The target is a cold-shock protein from Phascolarctobacterium: MVIVGKVKWFDPNRGFGFIEHGGKGKDVFVHFSAIQNITGYRALHDGQHVCYQIVRGKNGPMAINVTPLSFIRA

The starting binder is a nanobody, numbered sequentially along its chain: EVQLLESGGGLVQPGGSLRLSCAASGRTFEILKEAWFRQAPGKERELVSEILVDGVTYYADSVKGRFTISRDNSKNTLYLQMNSLKPEDTAVYYCNAIVVVNNGVRLYWGQGTLVTVSS

Predicted starting complex, target first:
Amino acid sequence: MVIVGKVKWFDPNRGFGFIEHGGKGKDVFVHFSAIQNITGYRALHDGQHVCYQIVRGKNGPMAINVTPLSFIRA
Amino acid sequence: EVQLLESGGGLVQPGGSLRLSCAASGRTFEILKEAWFRQAPGKERELVSEILVDGVTYYADSVKGRFTISRDNSKNTLYLQMNSLKPEDTAVYYCNAIVVVNNGVRLYWGQGTLVTVSS
């Protein structure tokens, strides 16, 4: 149920972005409100590894319970 | 619950080597990311290295080329090989892990193991 993916891009000004779907699937929408603060850092950056769950949203698949895994892209 | 147990710390001379271990145990869990942190006296805790479930690693600049993080999945054990140790590497080393337990994502810390590099 929990999926590991990589942030394709995230726009902090608009508060949303997309996670690359594993393999060849469509990108998964992520809104900033879905980001959990379990690890003490609550930010998404392009290329960052995350774990998340997919739910069916009004406009297609979207991520919930998004947890940043890596402290990368410096 | 998941328990992390560090071992392998000790006193070593500059230029020496140590290998730290972090054994993970508990009920059924899936590890998503593991890391080593350290905290020297009077300093903030800092990330030393991390390894993700897909094998991607990161190293702090101060340890690149000297430290190697690795994982033995058959033993659920994380390692940190520390070579060319310097006095500034003296610290308590902690492992942590982000794991999936009962469809929840949780962060666990070990209790730490002391590494002292001194002539």

All structures and binding effects described here are computed predictions, not measurements.

## Trial 1: Positions 33 and 107

What do Lys33→Glu and Leu107→Asn together do to predicted binding? Decline, and a steep one. In the starting binder, our first baseline, Lys33 of CDR1 rests on target Leu69, and Leu107 of CDR3 on target Ile38. The variant has no reliable pose. Either the charge reversal or the loss of a hydrophobic side chain could be responsible.

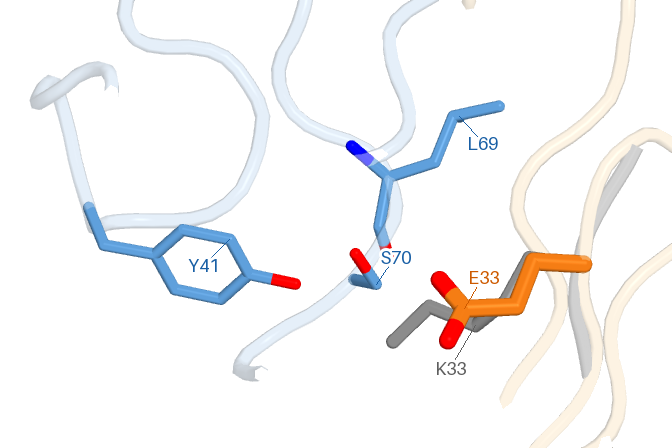
Lys33→Glu is overlaid on the earlier pose, with the old side chain gray, the new one orange, and target Tyr41, Leu69 and Ser70 blue. These views use one predicted model apiece and draw its polar contacts as dashes; only those that persist from model to model count as bonds in the text.

## Trial 2: Position 52

How should Leu52→Tyr rank against the baseline? Below it in predicted binding. Leu52, in CDR2, lies against target His49 and Ser70. With tyrosine the binder cannot be placed confidently, which suggests that a large aromatic ring fits poorly here.

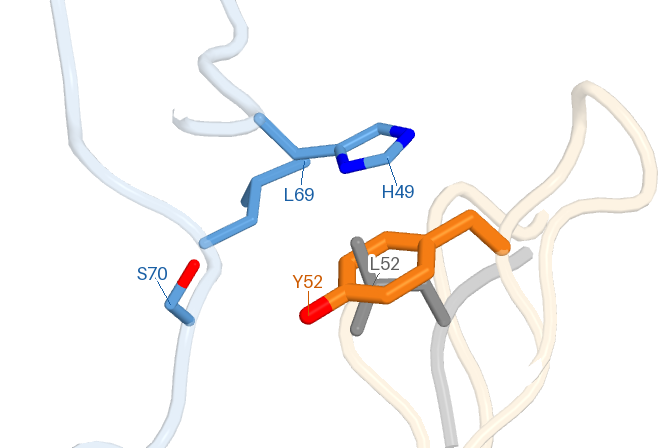
Leu52→Tyr is shown with target His49, Leu69 and Ser70.

## Trial 3: Position 105

At your best estimate, does Val105→Pro strengthen, weaken or preserve binding? It weakens it, by this prediction. Val105 of CDR3 sits among target Val2, Ile38, Cys51 and Thr67, a largely nonpolar patch. The variant's pose is uncertain, perhaps because proline constrains the backbone and reshapes the loop.

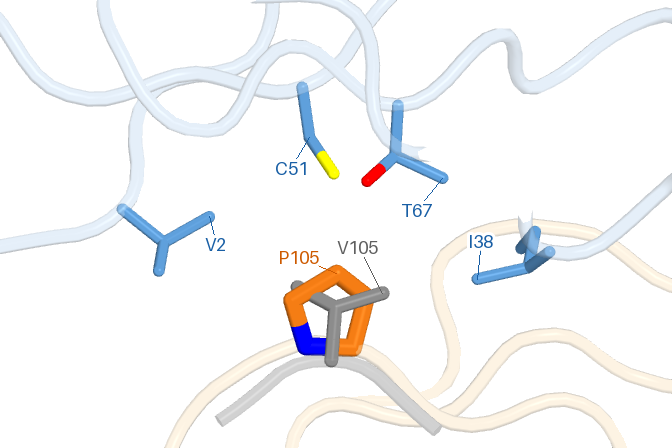
Val105→Pro is shown with target Val2, Ile38, Cys51 and Thr67.

## Trial 4: Position 33

Suppose you are considering ordering Lys33→Asn: does it bind better or worse than the baseline? Much worse, as modelled. Lysine leans on target Leu69, probably through the hydrocarbon part of its long side chain. Asparagine gives no dependable pose. Like the glutamate tried earlier, it offers less nonpolar length to lay against a leucine.

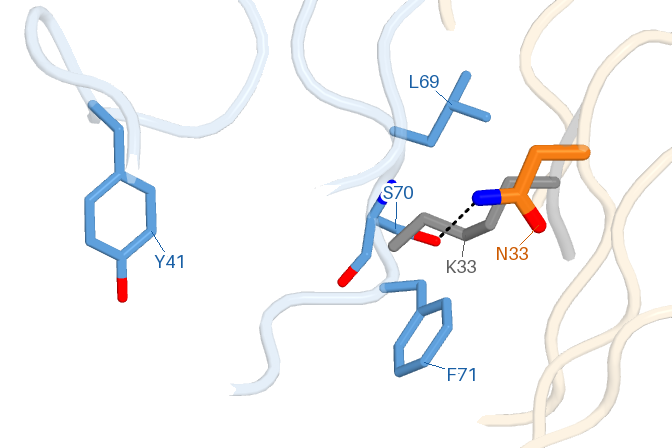
Lys33→Asn is shown with target Tyr41, Leu69, Ser70 and Phe71.

## Trial 5: Position 107

If you try Leu107→Phe, what do you anticipate? A large decline in predicted binding. Leucine meets target Ile38, whereas the phenylalanine variant finds no convincing placement. Both side chains are hydrophobic, so size or shape seems to matter too.

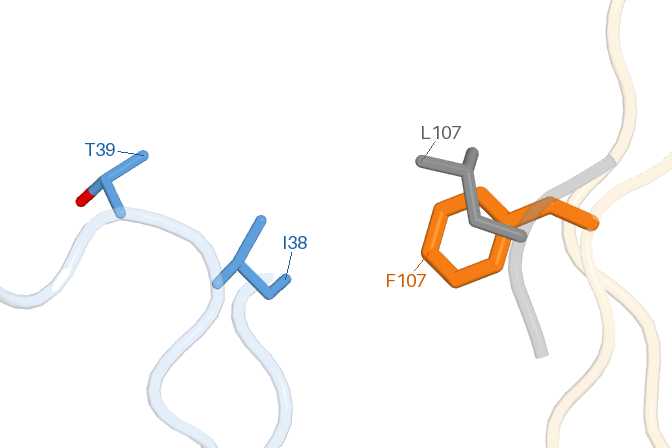
Leu107→Phe is shown with target Ile38 and Thr39.

## Trial 6: Positions 53 and 107

Do Val53→Ile and Leu107→Gln make a poorer binder than the baseline? Yes, it is predicted to be poorer. Val53 of CDR2 only grazes target Val4, while Leu107 contacts target Ile38. The new pose is too uncertain to read. A polar glutamine may suit that isoleucine badly, but the two substitutions cannot be judged separately.

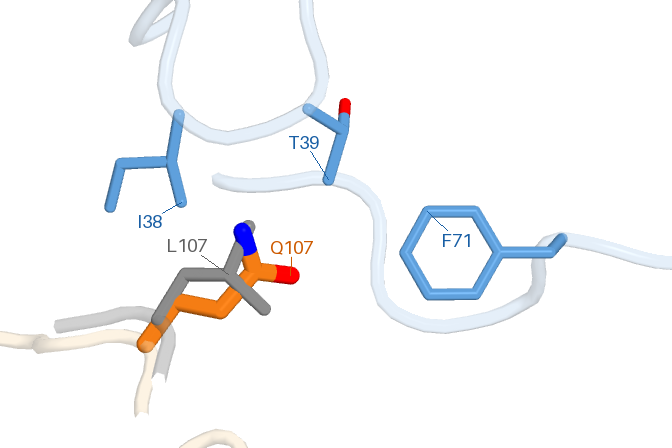
Leu107→Gln is shown with target Ile38, Thr39 and Phe71.

## Trial 7: Position 103

What effect does Asn103→Thr have on computed binding? None, essentially. Asn103 of CDR3 just brushes target Met1, Val2 and Gln53, and threonine makes no lasting contact. Binder Val105 also loses touch with target Val2, at no evident cost. Position 103 looks peripheral, and the baseline keeps its asparagine.

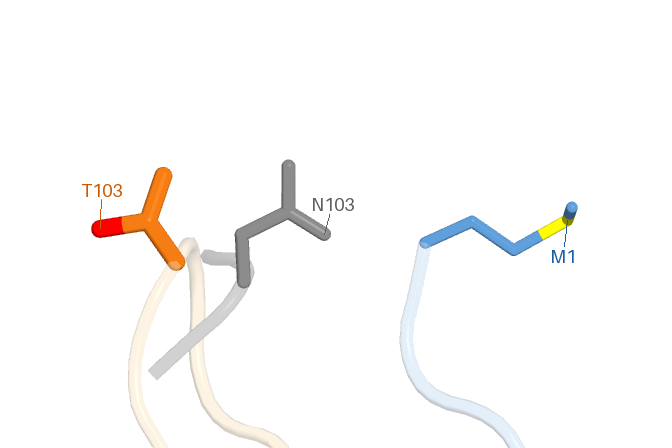
Asn103→Thr is shown with target Met1.

## Trial 8: Position 100

Where does Val100→Ile rank against the baseline? About level in predicted binding. Both side chains at this CDR3 position rest against target Val2, so the extra carbon appears to be tolerated without adding anything useful. The starting design remains the baseline.

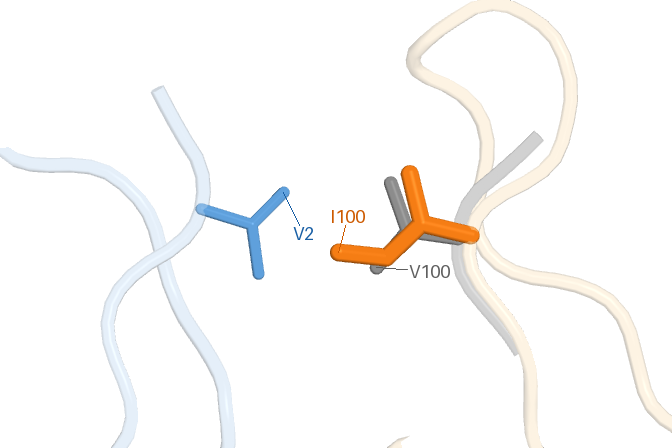
Val100→Ile is shown with target Val2.

## Trial 9: Position 105

Would you estimate that Val105→Leu strengthens, weakens or preserves binding? It weakens it greatly, by the computed estimate. Valine nestles among target Val2, Ile38, Cys51 and Thr67, but leucine yields no trustworthy pose. Leucine is longer and branches farther from the backbone, so it may overfill a snug site.

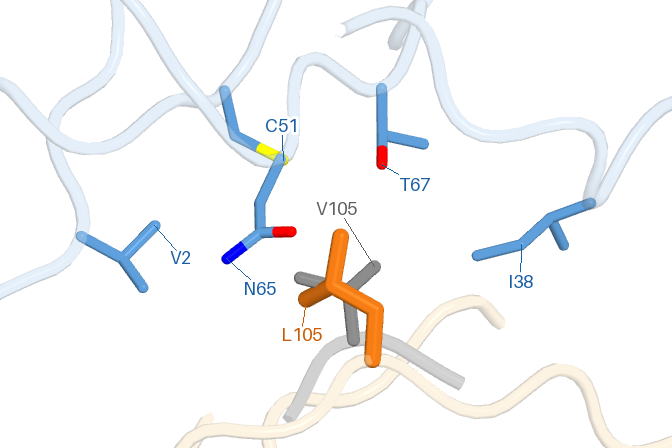
Val105→Leu is shown with target Val2, Ile38, Cys51, Asn65 and Thr67.

## Trial 10: Positions 30 and 104

Before ordering Glu30→Arg with Gly104→Val, should you expect better or worse binding? Better; predicted binding improves. Glu30 of CDR1 has no steady partner, whereas arginine hydrogen-bonds to the backbone of target Val2. Its long side chain carries donors suited to a backbone carbonyl, which glutamate lacks.

Position 104 in CDR3 makes no stable target contact before or after, although valine might stiffen the loop. Neither substitution can take the credit alone, and both enter the baseline.

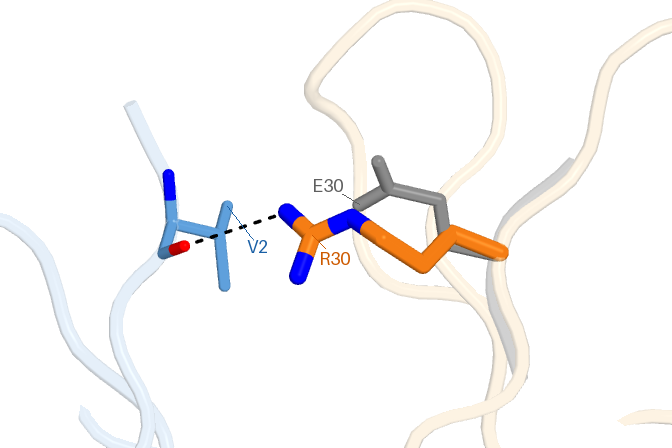
Glu30→Arg is shown with target Val2.

## Trial 11: Position 52

What outcome would you anticipate from Leu52→Ile? An improvement in modelled binding. In the current baseline, leucine lies against target His49 alone, while isoleucine also reaches Leu69 and Ser70. Its CDR2 neighbours engage too: Val53 settles on target Val4, Asp54 hydrogen-bonds to target His49, and Val56 rests against that histidine. Branching next to the backbone may seat the whole loop more closely. Ile52 is carried forward.

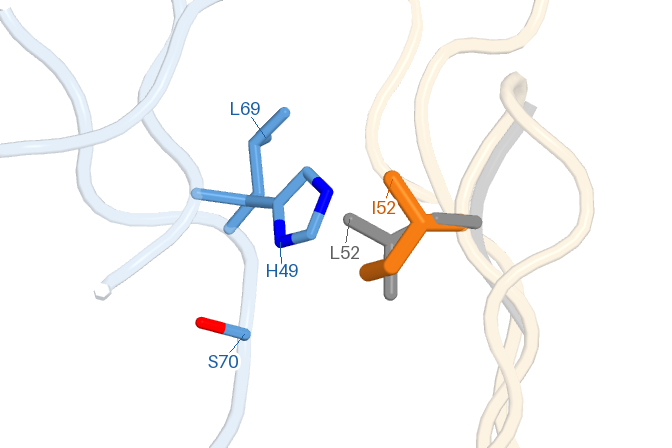
Leu52→Ile is shown with target His49, Leu69 and Ser70.

## Trial 12: Position 105

Is the Val105→Ala variant a poorer binder than the baseline? Yes, far poorer in the prediction. Alanine loses valine's contact with target Val2 and only skims Ile38, Cys51 and Thr67. New packing between binder Asp54 and target His49 does not compensate. Alanine probably underfills the site, and with proline and leucine also faring worse, valine's particular shape seems important.

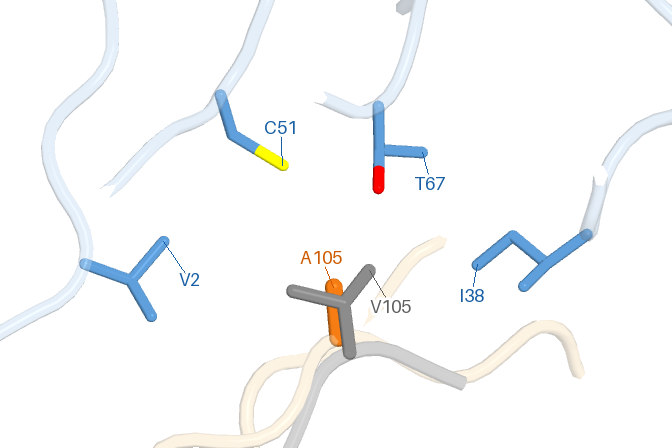
Val105→Ala is shown with target Val2, Ile38, Cys51 and Thr67.

## Trial 13: Positions 32 and 58

Which word describes the predicted effect of Leu32→Ser with Tyr58→Leu on binding? Decline, by a wide margin. Leu32 of CDR1 presses on target Cys51 and Leu69, while Tyr58 of CDR2 scarcely reaches target Arg73. No clear pose emerges for the variant. Losing the hydrophobic side chain at 32 is a plausible cause, but this trial does not isolate it.

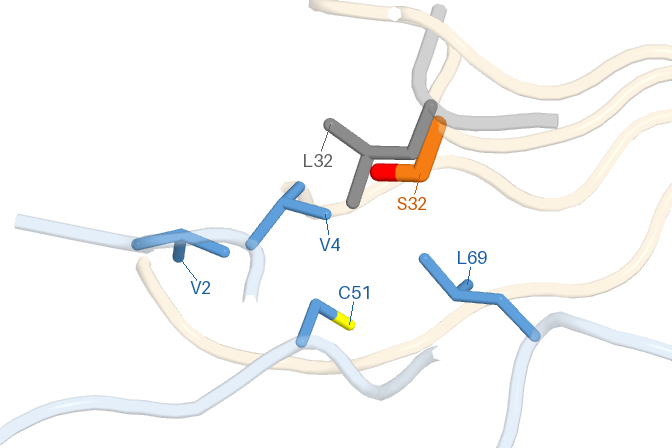
Leu32→Ser is overlaid on the earlier pose with target Val2, Val4, Cys51 and Leu69.

## Trial 14: Position 53

How would you rank Val53→Leu against the baseline? Below it in computed binding. Valine sits against target Val4, which leucine hardly meets despite being larger. Binder Ile52 also loses target Leu69, and binder Asp54 loses its hydrogen bond to target His49. The longer side chain may nudge CDR2 out of place.

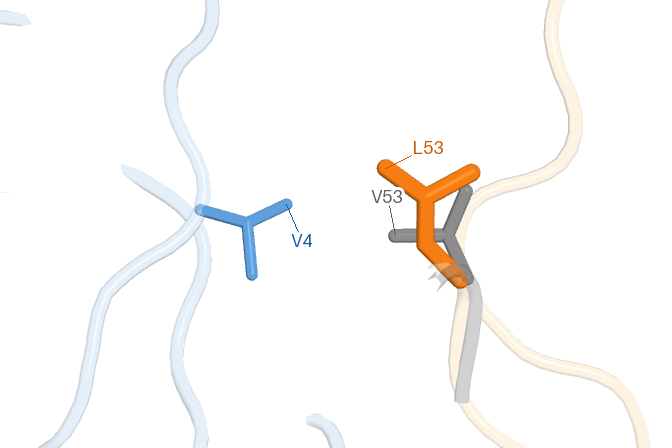
Val53→Leu is shown with target Val4.

## Trial 15: Position 56

What is your estimate for Val56→Thr: does it strengthen, weaken or preserve binding? It strengthens it, by this prediction. Both residues lie against target His49, so the contacts do not explain the gain. Threonine keeps valine's branched shape while replacing a methyl with a hydroxyl, which may be more comfortable beside a polar ring. Thr56 joins the baseline.

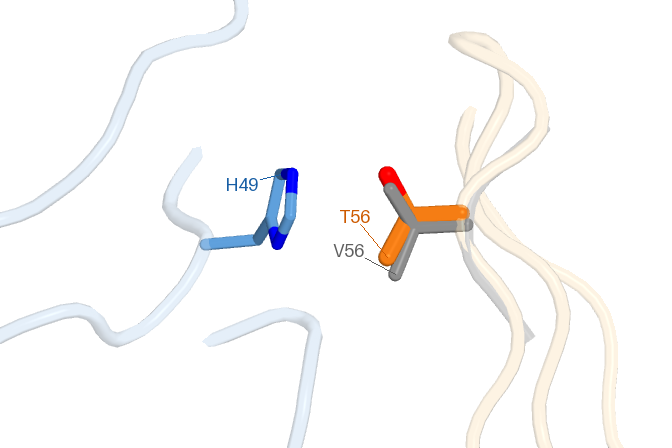
Val56→Thr is shown with target His49.

## Trial 16: Position 32

If you order Leu32→Tyr, are you getting a better or worse binder? A much worse one; predicted binding drops sharply. Tyrosine keeps leucine's contacts with target Val4, Cys51 and Leu69, and it both touches target Val2 and hydrogen-bonds to its backbone. However, binder Arg30 loses its own bond to that backbone, and binder Val105 loses its contact with Val2. The ring seems to gain its contacts by displacing other parts of the binder.

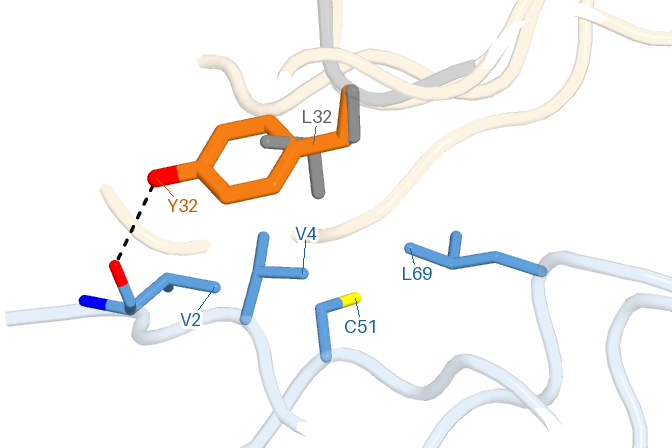
Leu32→Tyr is shown with target Val2, Val4, Cys51 and Leu69.

## Trial 17: Position 56

What do you anticipate if you try Thr56→Leu? A large decline in computed binding. Threonine rests on target His49, but leucine makes only glancing contact. Binder Glu50 loses its packing and backbone hydrogen bond with target Ile72, and binder Ile52 parts from target Leu69. Extra bulk here may shift CDR2 along the target.

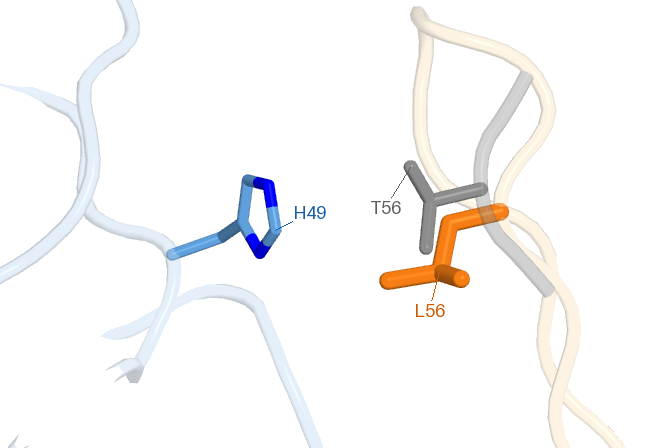
Thr56→Leu is shown with target His49.

## Trial 18: Positions 52 and 54

Does Ile52→Leu with Asp54→Asn give a poorer binder than the baseline? Yes, a far poorer one, as modelled. Leucine keeps target His49 and Ser70 but loses Leu69, and asparagine merely brushes His49 where aspartate forms a hydrogen bond. Binder Leu47 and Glu50 let go of target Ile72, although binder Tyr58 gains contact with target Arg73. The result agrees with the earlier preference for Ile52, leaving the separate cost of Asn54 unknown.

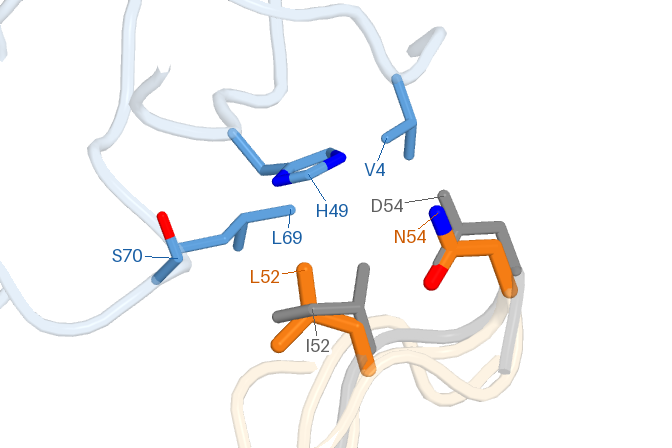
Ile52→Leu and Asp54→Asn are shown with target Val4, His49, Leu69 and Ser70.

## Trial 19: Position 56

What does Thr56→Ser mean for predicted binding? Decline. Serine keeps the hydroxyl but lacks the methyl, and threonine's packing on target His49 fades to a light touch. Binder Asp54 gains packing on that histidine, but binder Leu47 and Glu50 lose their hold on target Ile72. A hydroxyl alone is apparently insufficient without the branched shape, and Thr56 stays.

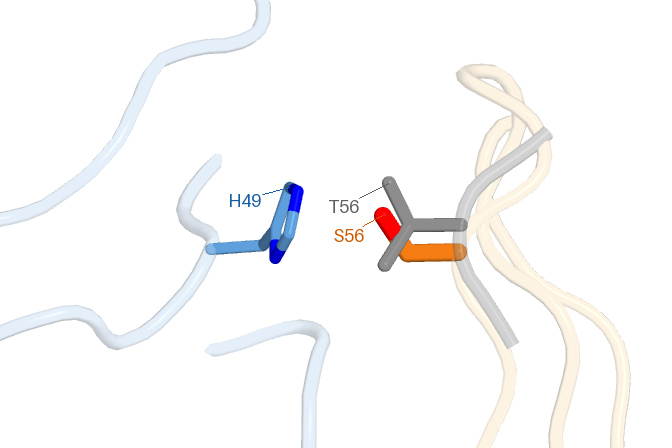
Thr56→Ser is shown with target His49.

## The resulting design

The best design carries Glu30→Arg, Leu52→Ile, Val56→Thr and Gly104→Val. Its interface is confidently modelled, and it is predicted to bind far better than the starting nanobody.

Its sequence is: EVQLLESGGGLVQPGGSLRLSCAASGRTFRILKEAWFRQAPGKERELVSEIIVDGTTYYADSVKGRFTISRDNSKNTLYLQMNSLKPEDTAVYYCNAIVVVNNVVRLYWGQGTLVTVSS

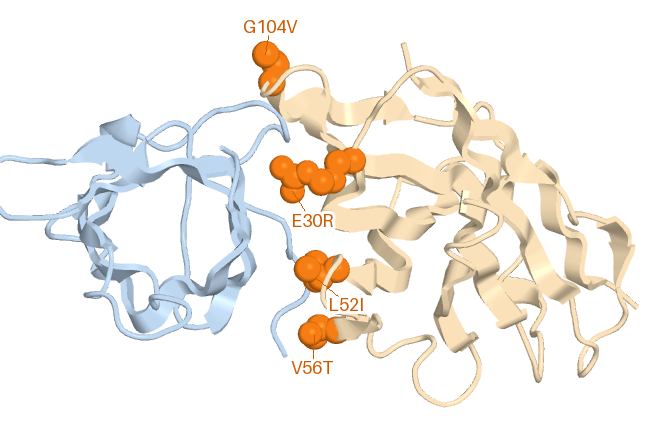
The final complex shows the target in pale blue and the binder in pale orange, with side chains that differ from the start as orange spheres.

## What this target wants

The predictions favor closely fitted aliphatic side chains over the target's nonpolar surface. Binder Leu32 covers target Val4, Cys51 and Leu69, while binder Val105 fits among target Val2, Ile38, Cys51 and Thr67. Binder Ile98 and the long Lys33 flank target Leu69, and either valine or isoleucine at 100 serves against target Val2. Leucine remains the preferred choice at 107, although it is not among the final contacts.

Around target His49 and Val4, they favor compact CDR2 residues that branch next to the backbone: Ile52, Val53 and Thr56. Alongside these, binder Asp54 and Tyr58 hydrogen-bond to the histidine.

The favored design also reaches the target's backbone with polar side chains: Arg30 to target Val2, Lys33 to target Leu69, and Glu50 to target Phe71 and Ile72, where the binder's framework Leu47 also packs. The gain with Arg30 is seen only together with Val104.

The predictions argue against aromatic rings at binder positions 32, 52 and 107, leucine at 52, 53, 56 and 105, and proline at 105. They also disfavor shortening a well-fitted side chain, as with Asn33, Ser56 or Ala105. Above all, they favor side chains that fill their own space while leaving their neighbours' contacts intact.